Scientist: The target is D,D-heptose 1,7-bisphosphate phosphatase from Eubacteriales, possibly just one domain of it: MKVVFLDRDGTIIEDYPDEKWGEVKTPVFLNGAIHTLKRLRESNYEIIILTNQYIINQGIISLEQYYEFTRRLVNILLDNDIVLKDIFFCPHTKEEGCKCYKPKPGLFEQATLKYPNIDLDESLLVGDSFCDIELGNRVGIKTYGINIKSDQFEYIEIESLQKLTDLLDLKEINIK

The starting binder is this nanobody: EVQLVESGGGLVQAGGSLRLSCVASGITLDGKRNAWYRQPPGNERDWVATIRGEKTTYADSVKGRFTVSRDNAKNTLYLQMNSLEPEDTATYYCWDIDNHIWGQGTLVTVSS

Computed backbone of the complex, before any changes:
Amino acid sequence: MKVVFLDRDGTIIEDYPDEKWGEVKTPVFLNGAIHTLKRLRESNYEIIILTNQYIINQGIISLEQYYEFTRRLVNILLDNDIVLKDIFFCPHTKEEGCKCYKPKPGLFEQATLKYPNIDLDESLLVGDSFCDIELGNRVGIKTYGINIKSDQFEYIEIESLQKLTDLLDLKEINIK
Amino acid sequence: EVQLVESGGGLVQAGGSLRLSCVASGITLDGKRNAWYRQPPGNERDWVATIRGEKTTYADSVKGRFTVSRDNAKNTLYLQMNSLEPEDTATYYCWDIDNHIWGQGTLVTVSS
């Protein structure tokens, strides 16, 4: 199966300063995100979210608040006929020394161990922060960065997730 | 039996060079994503370099000093380490990302 590995905050949904997350009860999808996710599913991409959620272990939100928010995210996507394949998250702060805080490969490794039939050559990663771009390079998959400027890592810069629809349209034209 | 076996570690003086090898058995490295990681004494395992086809990517701390390469005929991944520094002291591991296999590691000690 081919996969789009997505960051959550700033890629699919609105991001906020850390201290504000305790007040955010419902995900706010970025412009064109739901449409793009639907197009990805129609093009036979499975969608896997890889997300750092360090605010859990910082105590800004509880694990239960995270699951409730995630449930609402999943339900909104289901109402739009979008089924996520899976969600992997890291609740740790950087200082805890875990193996899953991106760009460490632990979330990616969890996904590929659970789904050993992922075709990494046909898969891609999209994120809006340097940790996503570095993760994509560390594990050697095609990487897109939303509004990131870096000369350190290889990626394709895009202005929003919606830009992927242009790439999907080009593939359909070149089916010959 | 599937395994990755690192070799070529040892004691080397600062400024020296060392070449690590990672030999694969039971799997083929050609067409796969391979990486080197290292674990300094008392610290976490940290990324060094990744190779996929002809594309290579390096951690900032080793860029310009280390070179990852692969010999598909020998089914062997290499790490050429030049201008070694004491902070390069670590156990070095190879990883085949596609097959989810880690090697057992080889120790490199860089003395001043």

Where do they meet?

Colleague: The structures and binding outcomes here are all computed, not measured. Numbering runs sequentially along each chain, not by an antibody scheme. The binder's CDR3 lies against a helical stretch of the target that includes P105, F108, E109, T112 and L113. CDR1 reaches the target's L120, D121 and G140, while CDR2 meets D121, R138, F153 and E154. The framework joins in with contacts at the target's K104, P105, R138 and Q152, among others.

Scientist: If we swap R52Q into the binder, does it hold the target any differently?

Colleague: Not really; predicted binding is about the same. In CDR2, R52 forms a salt bridge with the target's D121, whereas glutamine only grazes D121 and G140. That bridge seems dispensable, perhaps because the binder's R33 also pairs with D121. We keep the starting sequence as the working design.

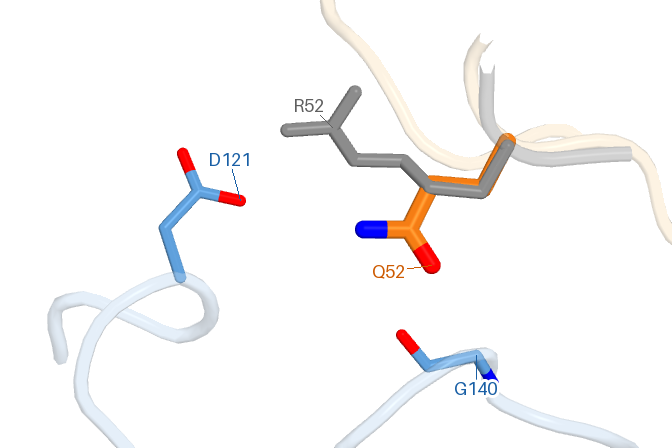
R52Q beside the target's D121 and G140, with the old side chain gray, the new one orange and target residues blue. Only one of the repeated predictions is pictured each time, with dashes for its possible hydrogen bonds; only those that persist from model to model count as bonds in the text.

Scientist: What's your best estimate for R33Y: does it strengthen, weaken or preserve binding?

Colleague: It weakens it greatly, by this estimate. Besides pairing with D121, this CDR1 arginine packs against the target's L120 and G140 and hydrogen-bonds to their backbone. The mutant has no reliable modelled pose, plausibly because a neutral ring can't replace a charged group that donates hydrogen bonds in several directions.

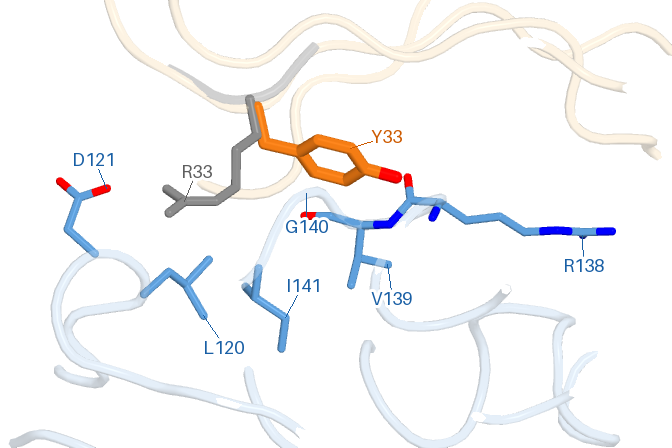
R33Y laid onto the earlier pose, near the target's L120, D121 and G140.

Scientist: Is D98V bad news for binding?

Colleague: Yes, predicted binding suffers. This CDR3 position only brushes the target's L120 with either side chain, so the effect looks indirect. The binder's K63 gains a hydrogen bond to the target's Q152 backbone, but its T57, I97 and W102 lose contacts with F153, F108 and E109, respectively.

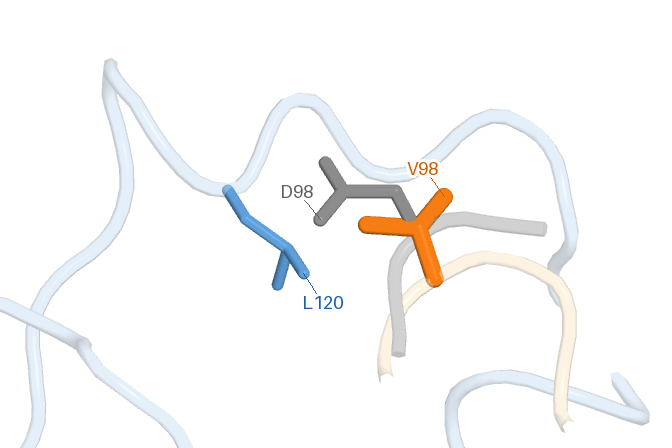
D98V next to the target's L120.

Scientist: In which direction does T57V shift affinity?

Colleague: Upward; affinity is predicted to rise. Both residues rest against the target's F153 from CDR2. Valine keeps threonine's branched shape but trades its hydroxyl for a methyl, which probably suits an aromatic neighbour better. Although the binder's K55 stops packing against the target's E154, this mutant becomes the working design.

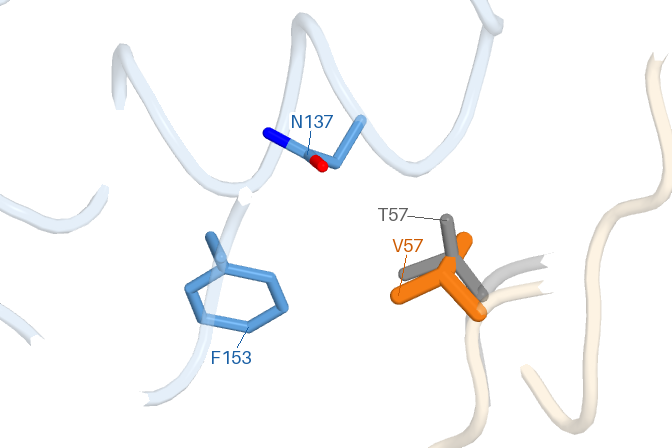
T57V with the target's N137 and F153.

Scientist: Is R33F worse at binding than the working design?

Colleague: Yes, far worse in the prediction, with no dependable pose. Phenylalanine can supply neither arginine's salt bridge to the target's D121 nor its side-chain hydrogen bonds. As with tyrosine, a ring seems a poor match for this polar spot.

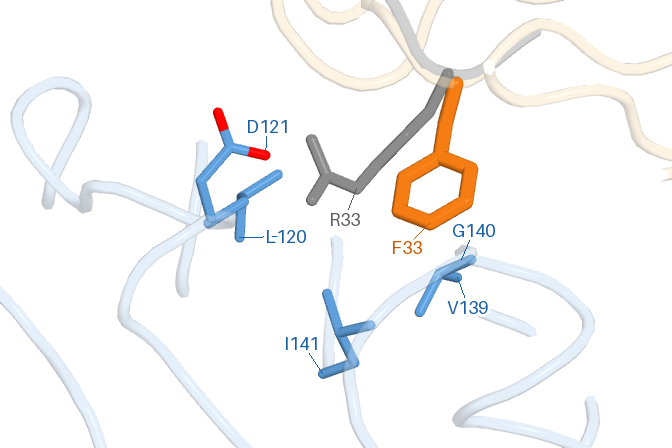
R33F overlaid on the earlier pose, by the target's L120, D121 and G140.

Scientist: Does T50Y change the binder's hold?

Colleague: Yes, it's predicted to loosen sharply. T50 in CDR2 packs against the target's R138 and hydrogen-bonds to its backbone. Tyrosine lies against V139 and G140 instead, and the pose shifts, costing the binder's R52 its hydrogen bond to the G140 backbone and D60 its bond to Q152. The ring is probably too large to fit as threonine does.

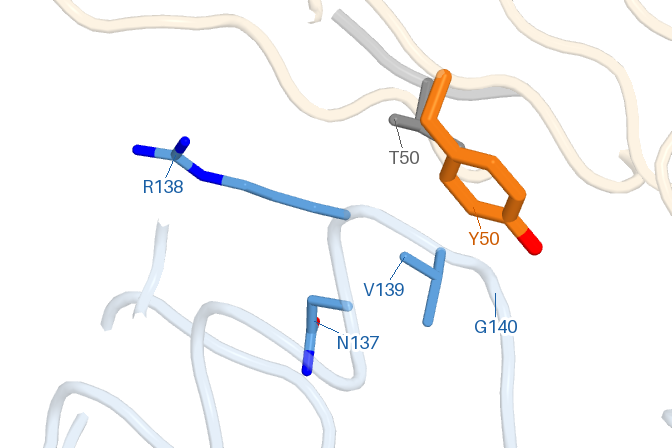
T50Y near the target's R138, V139 and G140.

Scientist: How would you estimate binding for K55Y/I97W/H100L?

Colleague: Much weaker, by this estimate. In the working design, K55 pairs with the target's E154, I97 packs against F108 and V139, and H100 against T112 and L113. The mutant has no trustworthy pose. Tryptophan might crowd the space isoleucine fills, but no single replacement can be blamed.

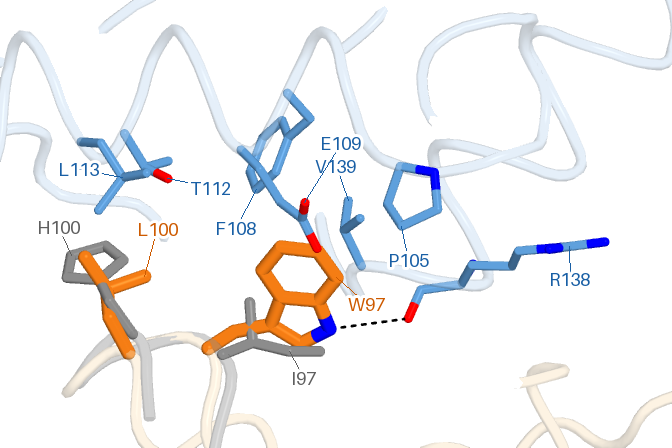
I97W and H100L among the target's F108, T112, L113 and V139.

Scientist: And R33N/W95I/I97Y, is that bad news?

Colleague: Yes, predicted binding suffers badly, and no convincing pose emerges. The mutant gives up R33's polar network and CDR3's W95 ring, which covers the target's P105, E109 and V139. It also puts a larger residue by F108. Any of these could contribute.

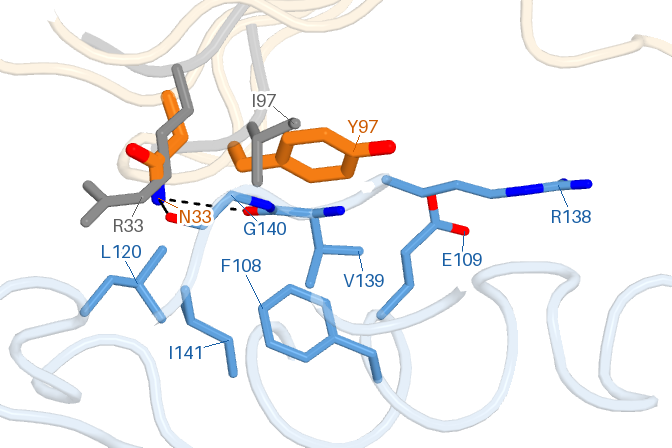
R33N and I97Y near the target's F108, L120, V139 and G140.

Scientist: Which way does R33K move affinity?

Colleague: Downward; a steep drop is predicted. Lysine keeps the salt bridge to the target's D121 and still touches G140, but loses the backbone hydrogen bonds and the packing on L120. The binder's D98 also ends up near the like-charged D121, while K55 regains packing on E154. Positive charge alone appears insufficient; arginine's broad, hydrogen-bonding tip probably matters.

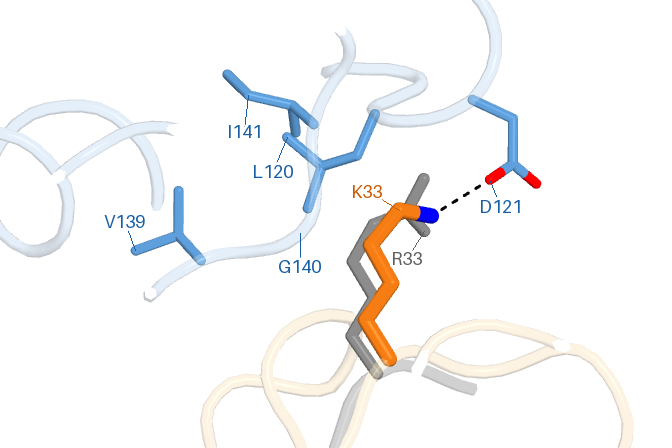
R33K with the target's L120, D121 and G140.

Scientist: Does T50D/W95V/D98Y bind worse than the working design?

Colleague: Yes, far worse as modelled, with no reliable pose. It adds a charge where T50 meets the target's R138 backbone, removes the large ring over P105, and adds bulk near L120. These effects can't be separated here.

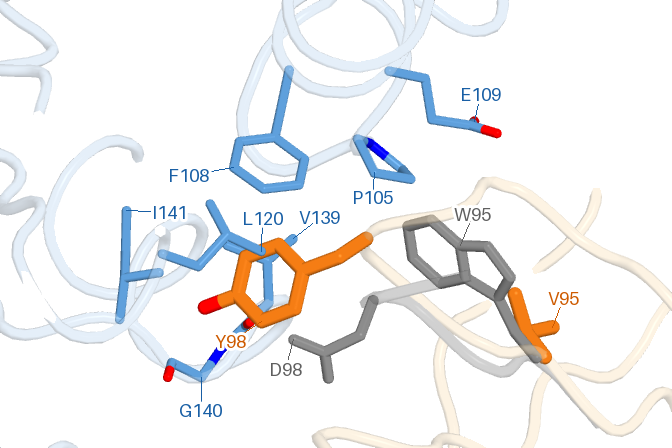
D98Y and W95V laid onto the earlier pose, near the target's P105, E109, L120 and V139.

Scientist: If we swap in D98L, is the hold any different?

Colleague: Yes, it's predicted to be much weaker. Leucine does pack against the target's L120, and new contacts appear with N137, Q152 and E109. But the binder's Y37 loses P105, V57 loses F153, and W95 loses V139. A local hydrophobic gain seems to come at the expense of packing across the interface.

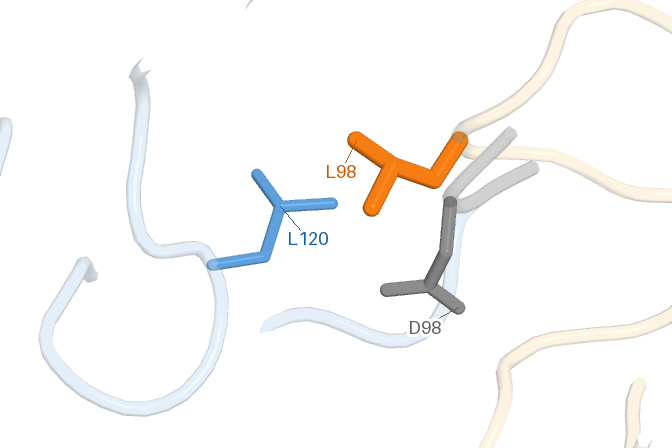
D98L beside the target's L120.

Scientist: What's your estimate for D98Y alone?

Colleague: It weakens binding greatly, by this estimate, leaving no credible pose. Aspartate's faint contact with the target's L120 doesn't explain that. Since valine, leucine and tyrosine all fare worse, it may help shape CDR3 or balance nearby charge within the binder.

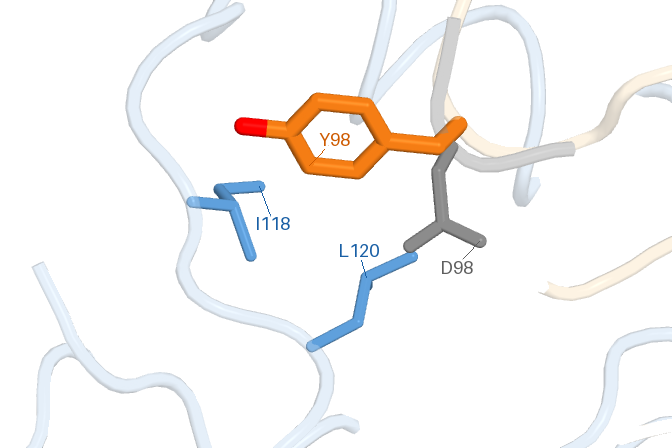
D98Y near the target's I118 and L120.

Scientist: Is T50S bad news for binding?

Colleague: No, the prediction is about neutral. Serine keeps the hydrogen bond to the target's R138 backbone and gives up the packing. A small hydroxyl-bearing residue seems to be enough here. The working design keeps threonine.

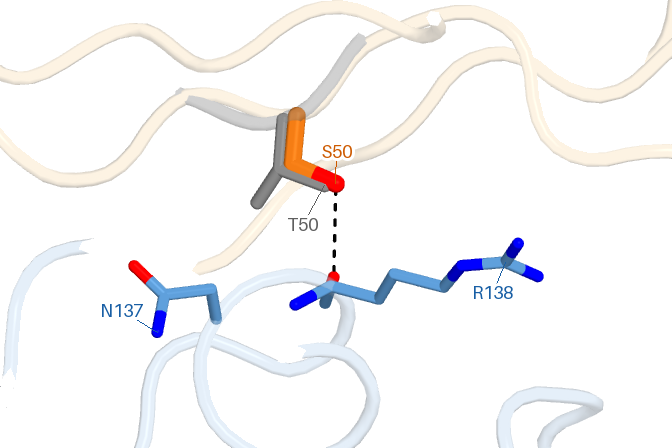
T50S with the target's N137 and R138.

Scientist: Where does K55H take affinity?

Colleague: Downward, in the prediction. The CDR2 lysine's salt bridge with the target's E154 becomes a hydrogen bond from histidine. Being shorter and mostly uncharged, histidine may be a weaker partner for glutamate in this setting.

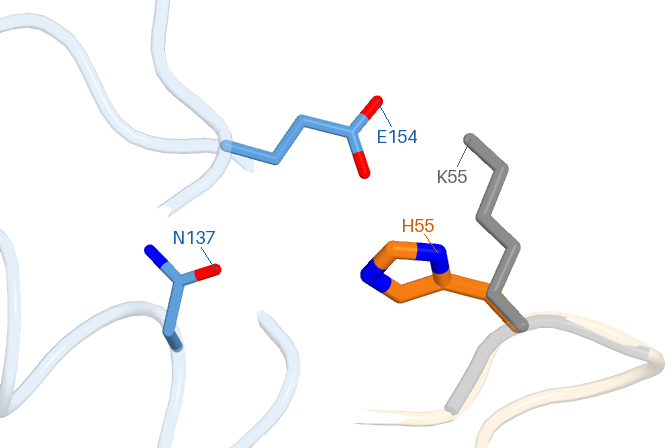
K55H beside the target's N137 and E154.

Scientist: Is K55G/V57L/I97L a worse binder than the working design?

Colleague: Yes, it's predicted to be far worse, and its pose is uncertain. Glycine removes the bridge to the target's E154, while the leucines change the branching against F153 and against F108 and V139. Shape may matter as much as hydrophobicity, but no replacement is isolated.

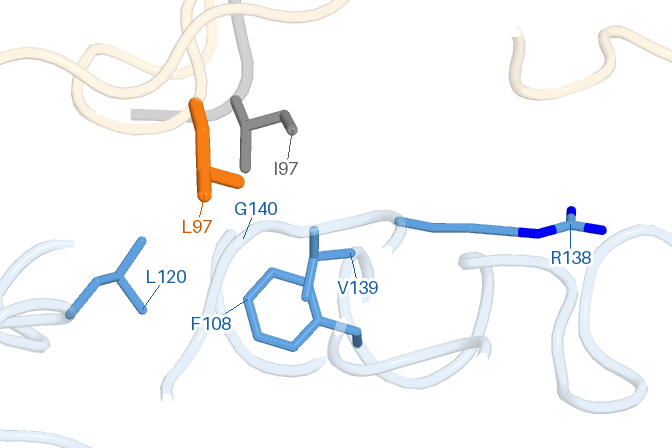
I97L near the target's F108 and V139.

Scientist: With T50Y/D98G/H100Y, does the binder hold on any differently?

Colleague: Yes, its predicted hold is far weaker, with no dependable pose. T50Y alone already disrupts the contact with the target's R138 and could account for this. We learn little about glycine near L120 or tyrosine near T112 and L113.

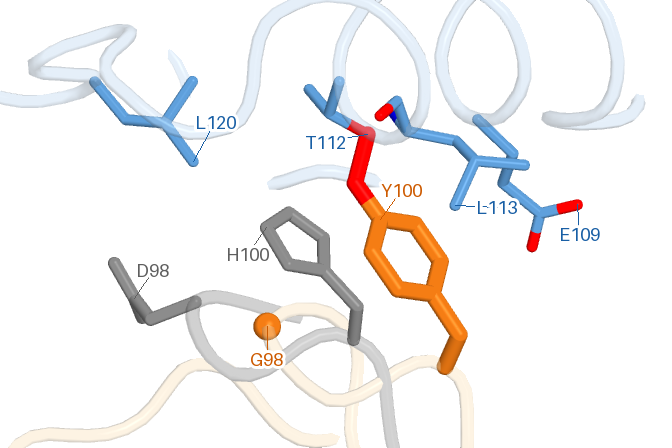
H100Y and D98G by the target's T112, L113 and L120.

Scientist: Would you estimate that H100S strengthens, weakens or preserves binding?

Colleague: It strengthens it, by this estimate. In CDR3, histidine packs against the target's T112 and L113. Serine keeps the L113 contact and hydrogen-bonds to T112, so a small polar partner probably suits that threonine better than a ring. H100S joins T57V in the working design.

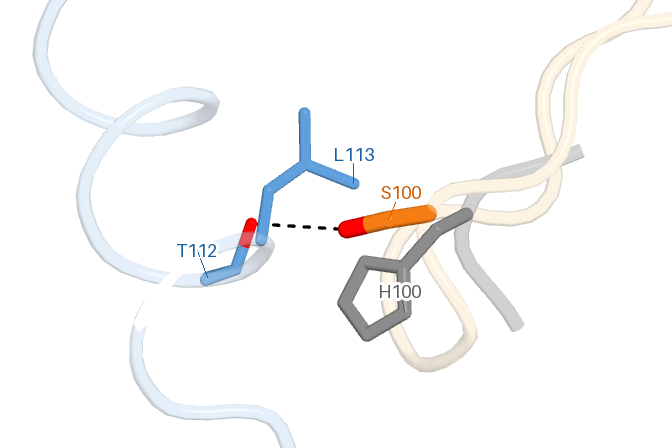
H100S with the target's T112 and L113.

Scientist: Is L29K/R52Y/K55E bad news?

Colleague: No, good news: predicted binding rises, and all of them are carried forward. In CDR1, L29 has no stable target contact, whereas lysine hydrogen-bonds to the P116 backbone. Y52 packs against the target's G140, giving up arginine's bonds to D121 and the G140 backbone. E55 loses the bridge to E154 and finds no lasting partner.

Elsewhere, the binder's K32 now pairs with D121 and W95 gains packing on F108, while S100 loses L113. The new contacts may outweigh those lost, but no single replacement can take the credit.

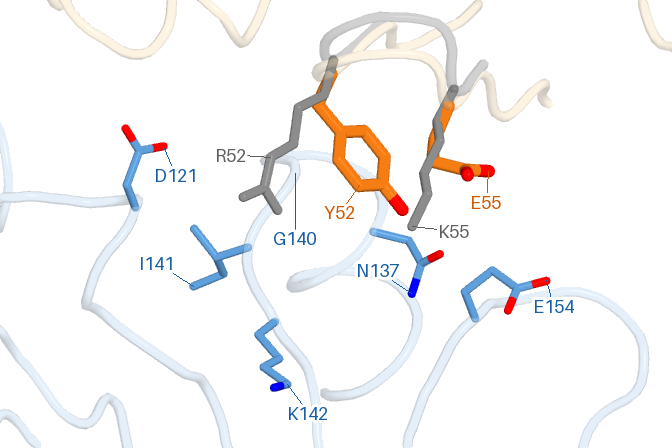
R52Y and K55E near the target's D121, G140 and E154.

Scientist: Which design comes out best overall?

Colleague: That one, carrying L29K/R52Y/K55E/T57V/H100S. It's predicted to bind far better than the start, and its interface is modelled with confidence. Its sequence is: EVQLVESGGGLVQAGGSLRLSCVASGITKDGKRNAWYRQPPGNERDWVATIYGEETVYADSVKGRFTVSRDNAKNTLYLQMNSLEPEDTATYYCWDIDNSIWGQGTLVTVSS

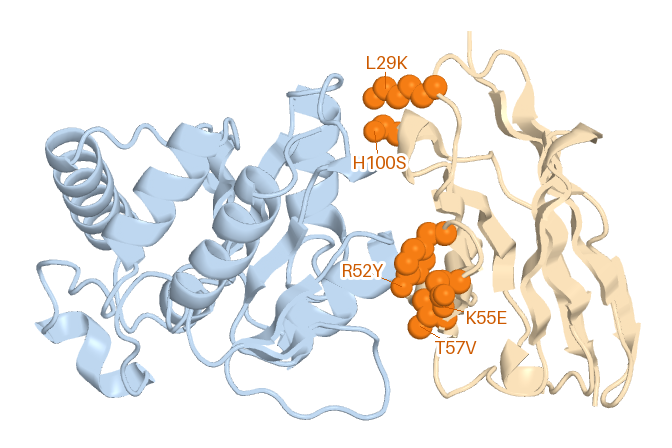
The whole final complex, with the target pale blue, the binder pale orange and side chains that differ from the start as orange spheres.

Scientist: So what does this target want from a binder?

Colleague: The predictions favor arginine at binder position 33, pairing with the target's D121 and bonding to the L120 and G140 backbone. They favor a small hydroxyl residue at 50 for the R138 backbone, valine at 57 against F153, serine at 100 for T112, and aspartate at 98 despite its slight contact.

The binder's W95 and I97 cover the hydrophobic patch around the target's F108 and V139, and seem worth keeping, though they are only replaced in combinations. Framework residues Y37, E44, W47, D60 and W102 keep their contacts, but their importance is untested. K29, Y52 and E55 are favored as a set, so the salt bridges from 52 and 55 aren't indispensable.

The changes to avoid, by these predictions, are aromatics or lysine at 33, a bulky ring at 50, histidine alone at 55, and hydrophobic replacements at 98.